The nanobody covers a patch of Cmr5, a CRISPR type III-B/RAMP module-associated protein from Paenibacillaceae, where helices from near the two ends of the chain come together. Aromatic and aliphatic side chains line this surface, and the loops beside it carry several arginines.

Target sequence: MSFFRRGTRMNSYEHRYAEVAFRHISSMDPDSSDAAEYFRRSREFPSLLLQNGLRLTVAFYEAKSVSGEDSESIVRKAYADYLCHMAEALNRGELTSKSLPKDSGPYRYLSRRALHAATWFKRYSETLLRQPES

Starting nanobody, numbered sequentially along its chain: EVQLVESGGGLVQPGGSLRLSCAASGFTIRQTLAIGWVRRAPGKGEELVAYIIPQRGTTDYADSVKGRFTISADISKNTAYLQMNSLRVEDTAVYYCAKTDNFNIDEFSHWGQGTLVTVSS

Predicted complex (target, then binder):
Amino acid sequence: MSFFRRGTRMNSYEHRYAEVAFRHISSMDPDSSDAAEYFRRSREFPSLLLQNGLRLTVAFYEAKSVSGEDSESIVRKAYADYLCHMAEALNRGELTSKSLPKDSGPYRYLSRRALHAATWFKRYSETLLRQPES
Amino acid sequence: EVQLVESGGGLVQPGGSLRLSCAASGFTIRQTLAIGWVRRAPGKGEELVAYIIPQRGTTDYADSVKGRFTISADISKNTAYLQMNSLRVEDTAVYYCAKTDNFNIDEFSHWGQGTLVTVSS
């Protein structure tokens, strides 16, 4: 029966974004402080990217992932993990300010893909990690 | 491997009740995006009857079954359920349990074999 083979496919990039986001986010304990910090990073990244561009947003997350004196290790870890997961979704070894394309065409293309990927991370986080309001 | 096994179908009179079960193996239902029940009557298309997002407890139903059917999940038993009350002849169908890890609900990735529910006098 054709219904039971409803493999209507997203494009390969969207499938990767969704798969990577789901795999990392579904493995977290939604009641943990780690998940709460990760949820914040995943909600904030798309709007920061739209407002400030990819290079500044990545540099900000990168700086926060190593800034230690005023922040808890779970906060630093959430910034680092998010960049790591996004790099995987974008099929890159890393997502750092130094690793971004030098040429404007590839940079703008990466920025669009990053926005799409981050939107999938936000959707999965809001579905799987957001705590019910009491 | 990932498997879904339905049970609980059978013959029932109009107005009766049945509870369908969907036993999952090879994954945990807590960490799937959604589990749903899809039914197919002879000569008809498919109808998504209900789904649950186990992590949030969020449920939704087709208008044709609202108020009569209840979907639930028991994470400790790795099993989803469909409680069907006030059954009607038009509820006669093969009922399939399915899971998805993406937001396109038409893209269920894994299906059970189905269980037949017959509602007749």

At the outset, the binder's CDR3 sets F103 against target W120, R123, Y124 and T127. Binder D101 rests on target F22 and makes a backbone hydrogen bond to target Y124, while CDR1 and CDR2 cover the neighbouring surface. A script chooses the substitutions, and each mutant is built on and compared with the baseline, the best design so far. All structures and outcomes here are computed predictions, untested in the laboratory.

The first mutant, R56W with F108D, is expected to hurt binding badly. In CDR2, R56 lies against target T127 and hydrogen bonds to the backbone of target R130, despite their like charges. F108, in CDR3, has no lasting contact. The mutant cannot be placed reliably on the target, so what its new side chains do is unknown.

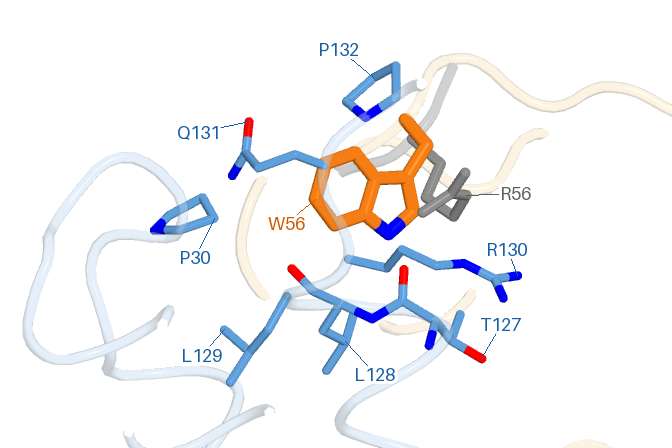
R56W laid onto the baseline pose near target T127, L128 and R130, with the old side chain gray, the new one orange and target residues blue. Only one of the repeated predictions is pictured each time, with dashes for its possible hydrogen bonds; only those that persist from model to model count as bonds in the text.

Combining R30H, F103W and E107I is also expected to hurt greatly, and gives no dependable pose. Binder R30 and E107 only graze the target, whereas F103 sits in the middle of the patch. A bulkier ring might fit poorly there, though the three changes cannot be separated.

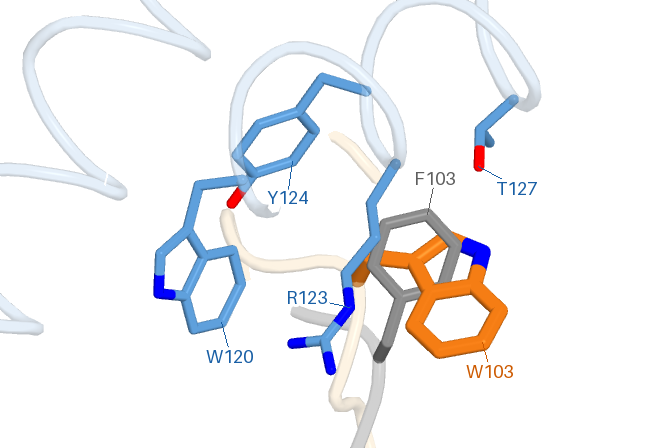
F103W among target W120, R123, Y124 and T127.

R56W paired with N104Y is expected to hurt severely. N104, in CDR3, has no stable contact to lose, and no clear binding position emerges to show where either aromatic ring goes. R56W has had a companion both times, so its own effect remains open.

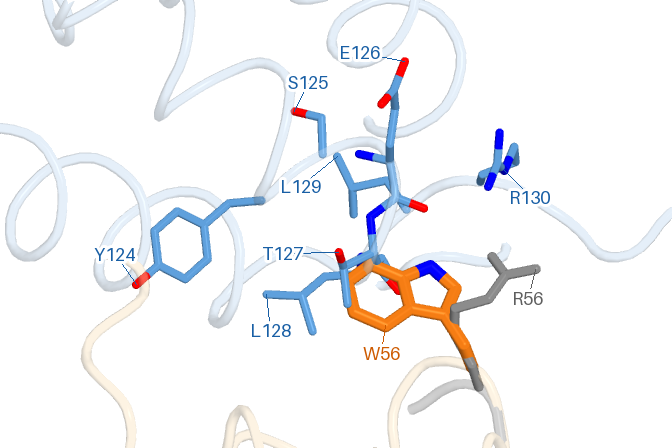
R56W overlaid on the baseline pose, beside target Y124 through R130.

With Q31G, Q55G and E107P, the changes are expected to hurt a great deal. Binder Q31 hydrogen bonds to the backbone of target S26, and binder Q55 leans on target P30 and L128. Glycine removes side chains and loosens a loop, while proline constrains one; either could explain why the mutant finds no settled pose.

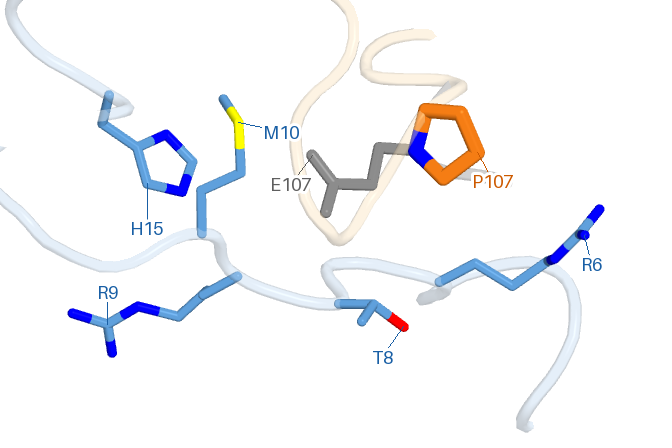
E107P on the baseline pose, near target R9, M10 and H15.

The CDR3 substitutions D101I, F103Y and E107Q are expected to hurt sharply, leaving the placement uncertain. They alter the residues facing target F22 and W120 together. They also remove negative charge from a loop near the target's basic N-terminal segment, which may add to the cost.

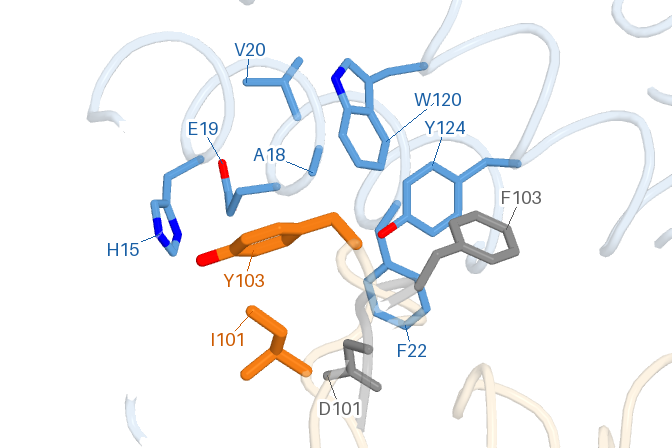
F103Y and D101I superimposed on the baseline pose, with target F22, W120 and Y124.

In CDR2, Q55D plus R56S is expected to hurt considerably. The original long side chains reach target P30, T127 and L128. Aspartate and serine may be too short to cover that surface, although there is no trustworthy pose to confirm it.

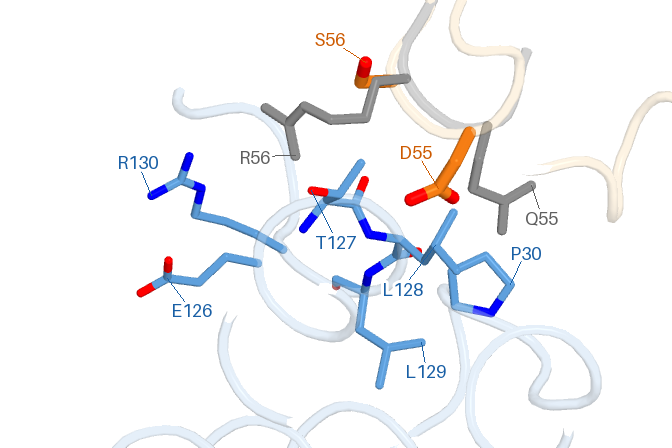
Q55D and R56S laid onto the baseline pose, near target P30, T127, L128 and R130.

Next come L33D, R56Y and D101V, which together are expected to hurt heavily. L33, in CDR1, makes nonpolar contact with target Y124 and T127, and an aspartate there would probably have to shed water without gaining a charged partner. That is only one candidate cause, since the mutant's position is unresolved.

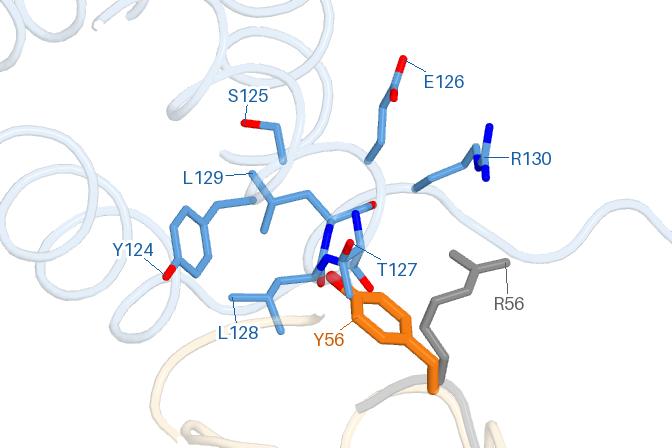
R56Y overlaid on the baseline pose, alongside target T127, L128 and R130.

Changing consecutive CDR3 residues with D101E, N102V and F103L is expected to hurt badly. All three originals lie by target Y124, though binder N102 only brushes it. No reliable complex results. Leucine stays hydrophobic but lacks phenylalanine's flat face, so shape may matter here as well as polarity.

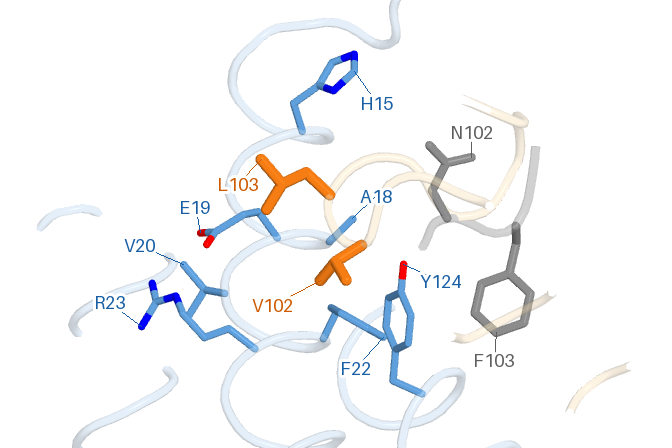
F103L and N102V on the baseline pose, with target H15, F22 and Y124.

The combination of Q55R, N104Y and F108D is expected to help greatly, and becomes the baseline. The binder shifts, and its R55 leaves target P30 and L128 to hydrogen bond with the backbone of target S26 and M28. Where asparagine had no steady partner, binder Y104 nestles against target F4, R6, M10 and W120. Binder D108 just reaches target R9. Elsewhere, binder Q31 lets go of target S26, and binder L33 trades target T127 for F22 and L128.

Arginine suits exposed backbone carbonyls, and tyrosine can bridge nonpolar groups, so both plausibly contribute. Yet N104Y and F108D each appear earlier in much poorer mutants, which suggests that their value depends on their company. All three substitutions carry forward.

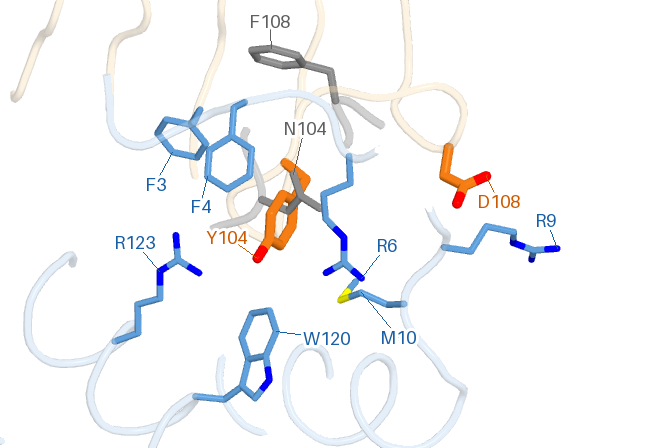
N104Y and F108D with target F4, R6, R9, M10 and W120.

On this baseline, Y51V, F103I and D108R are expected to hurt severely. Y51, in CDR2, lies against target M1 and F3 and hydrogen bonds to target S2, and binder F103 now also touches F3. Losing both rings and bringing a positive charge near target R9 could each account for the lack of a clear pose.

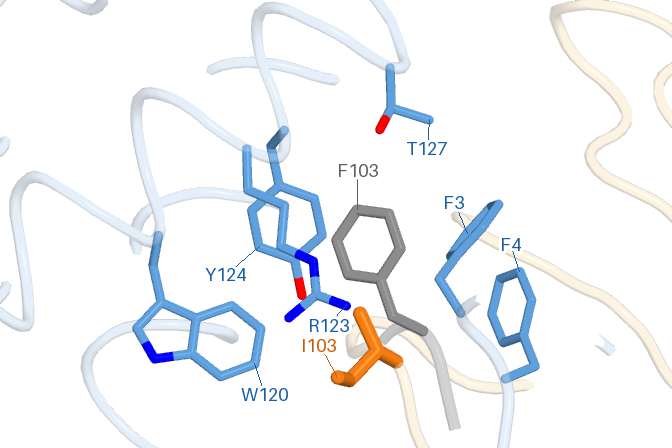
F103I beside target F3, W120, R123, Y124 and T127.

I53F with R56D is expected to hurt substantially. Binder F53 keeps isoleucine's contact with target T127 and adds target F3. Binder D56, however, loses arginine's hydrogen bonds to the backbone of target L128 and R130, and neighbouring binder R55 loses its bond to target M28. The extra aromatic contact apparently cannot offset a looser CDR2.

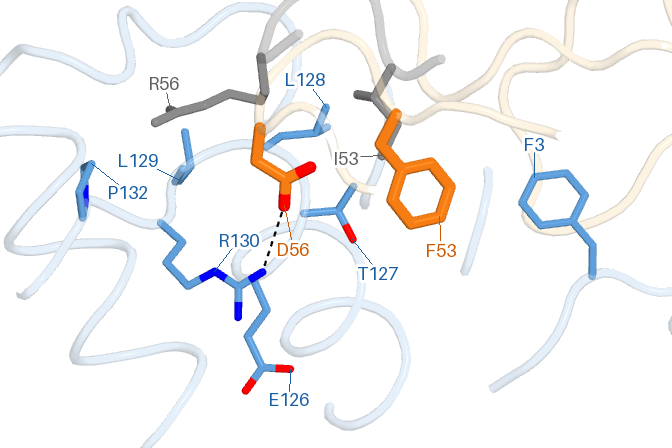
R56D and I53F near target F3, T127, L128 and R130.

Introducing T100F, F103E and I105W into CDR3 is expected to hurt greatly. Binder T100 touches target F3, and binder I105 skims target F4 and R5. Large rings might crowd that segment, while glutamate puts a charge beside aromatic side chains. With no credible pose, both ideas remain conjecture.

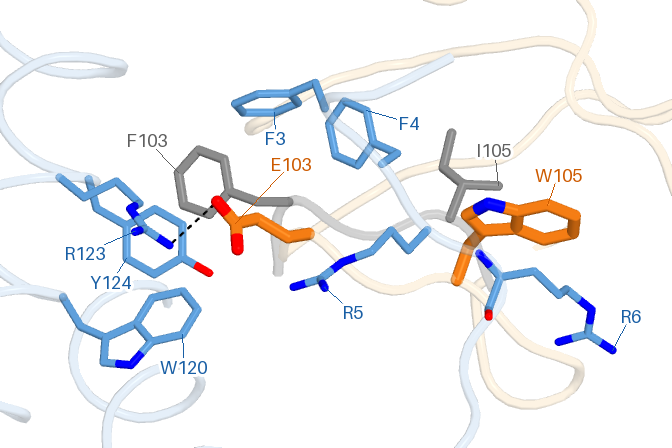
F103E and I105W with target F3, F4, R5, W120 and Y124.

L33Y together with the reversion Y104N is expected to hurt sharply, and the binder's placement becomes unclear. Binder L33 fits among target F3, F22, Y124 and L128, where tyrosine may be too large. The reversion also removes the ring that spans target M10 and W120.

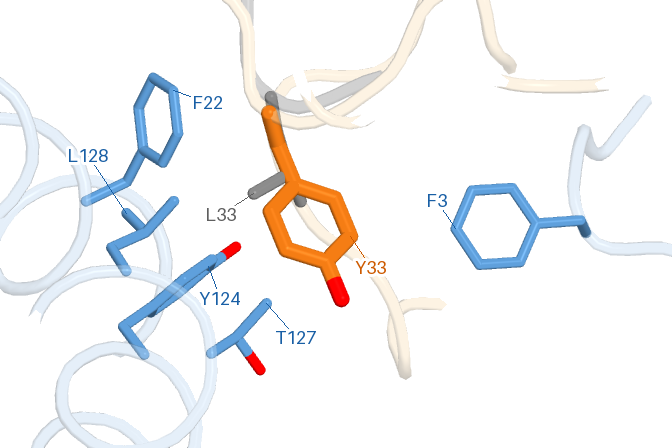
L33Y among target F3, F22, Y124, T127 and L128.

A mutant carrying Y104H, I105T and D108T is expected to hurt heavily, and has no well-defined pose. Binder I105 and D108 touch the target only lightly, so suspicion falls first on position 104. Histidine is smaller and more polar than tyrosine and may cover target F4, M10 and W120 less well, though the lost charge near target R9 could also matter.

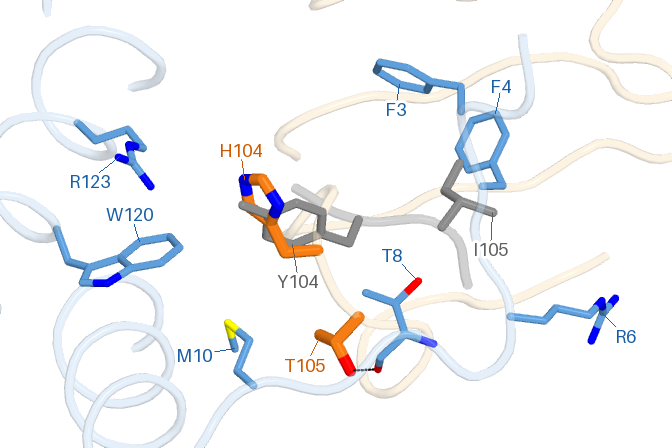
Y104H and I105T near target F4, R6, M10 and W120.

The set Q31A, N102G and Y104V is expected to hurt a great deal. Binder position 31 only grazes target F22 either way. In CDR3, G102 gives up the contact with target M10, and V104 meets only target G7 in place of tyrosine's broad footprint. Lost CDR3 packing seems the likeliest cause, despite new contacts elsewhere with target F4 and R6.

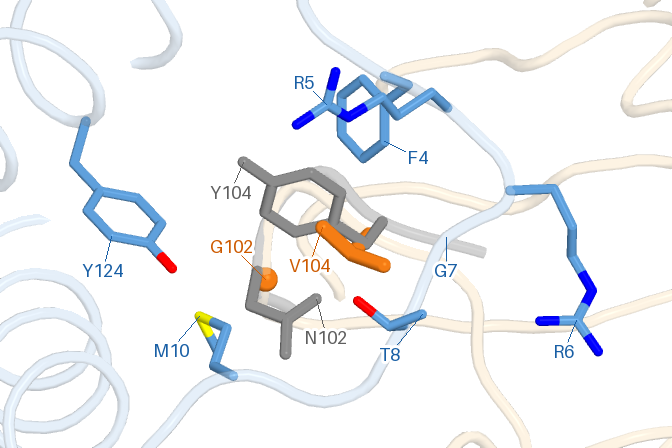
Y104V and N102G with target F4, G7, M10 and Y124.

Q31G with R56W is expected to help, and both substitutions join the baseline. Binder G31 skims target F22 just as glutamine does. Binder W56 exchanges arginine's hydrogen bonds to the backbone of target L128 and R130 for one to the backbone of T127, and spreads across target P30, L128, R130, Q131 and P132. Beside it, binder R55 loses its bond to target M28 but settles against P30 and L128, bonding to the latter's backbone. Binder L33 parts from target Y124.

The broad, uncharged indole plausibly suits this proline-flanked surface, and avoids a like charge beside target R130. Both substitutions occur in much poorer mutants of the starting design, however, so the gain may depend on the shifted pose, in which binder Q31 has already released target S26.

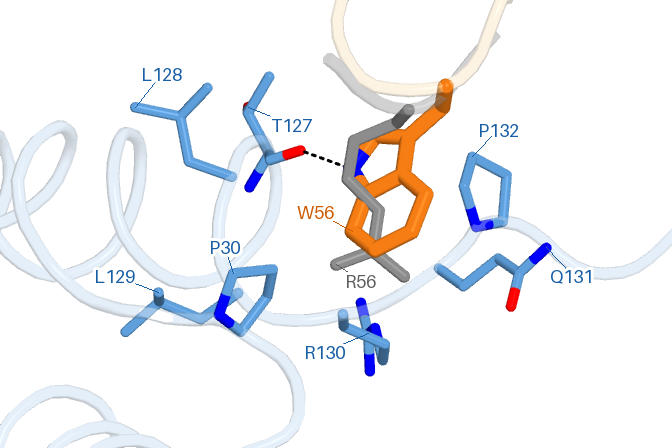
R56W with target P30, T127, L128, R130, Q131 and P132.

Together, I53M, D101N and F103W are expected to hurt badly. Binder N101 keeps aspartate's contacts, and binder W103 keeps phenylalanine's while adding target F3. Binder M53 swaps target T127 for F3, and binder L33 and R55 both lose hold of target L128. That loosening may be the cost, though the contacts do not reveal which substitution causes it.

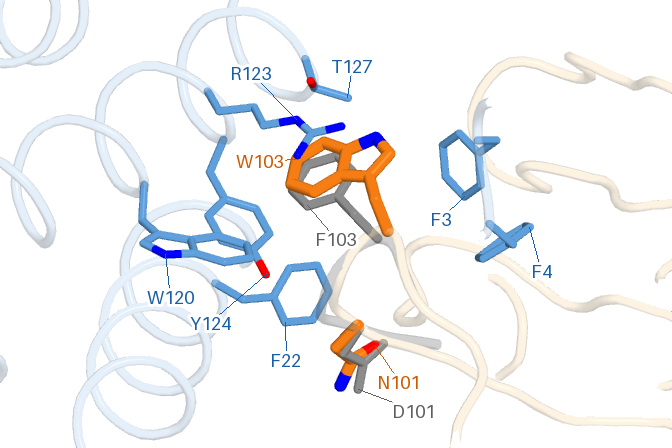
F103W and D101N beside target F3, F22, W120, R123 and Y124.

D101Y, E107I and D108Q are expected to hurt severely. In the baseline, binder E107 and D108 both form salt bridges with target R9, which their neutral replacements cannot make. Binder Y101 adds a hydrogen bond to target H15 and contacts with target A18 and E19, while binder Y104 slips off target W120. The new ring apparently does not repay these losses.

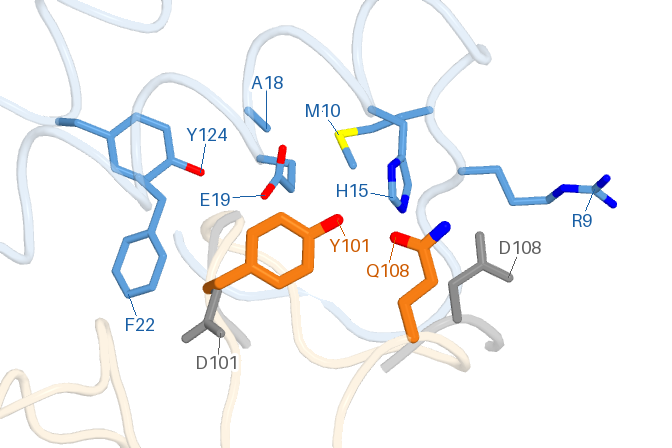
D101Y and D108Q near target R9, H15, A18, E19 and F22.

The best design overall carries Q31G, Q55R, R56W, N104Y and F108D. It is predicted to bind far better than the starting nanobody, with a confidently modelled interface.

Final nanobody: EVQLVESGGGLVQPGGSLRLSCAASGFTIRGTLAIGWVRRAPGKGEELVAYIIPRWGTTDYADSVKGRFTISADISKNTAYLQMNSLRVEDTAVYYCAKTDNFYIDEDSHWGQGTLVTVSS

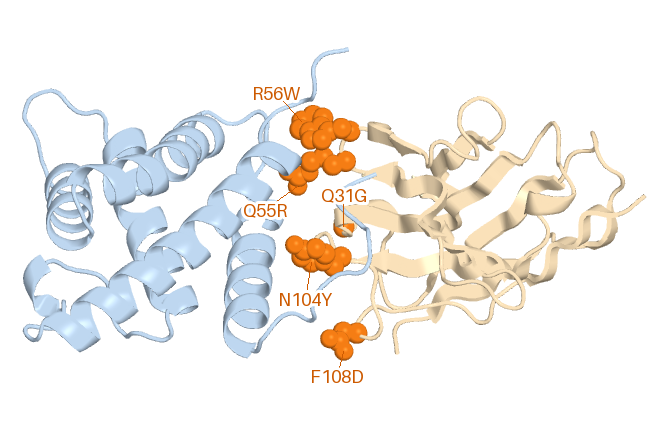
The whole final complex, with the target pale blue, the binder pale orange and the side chains that differ from the start shown as orange spheres.

On this target, the predictions favor an aromatic centre in CDR3, with binder F103 against target W120, R123, Y124 and T127, and binder Y104 alongside on W120. They also favor keeping binder D101 by target F22 and Y124, and acidic side chains at binder positions 107 and 108 to pair with target R9. In CDR2, the preferred residues are an arginine at 55 to bond with exposed backbone and a tryptophan at 56 to cover the surface between target P30 and P132. Medium-sized aliphatic side chains at binder positions 33 and 53 meet target F22, T127 and L128, while binder L48 and Y51 hold the target's nonpolar N-terminus.

The predictions disfavor mutants that replace binder F103, even with another ring, shrink Y104, put short polar residues at 55 and 56, or strip negative charge from CDR3. Every mutant changes several positions at once, so these preferences are best read as describing side chains that work together in one pose.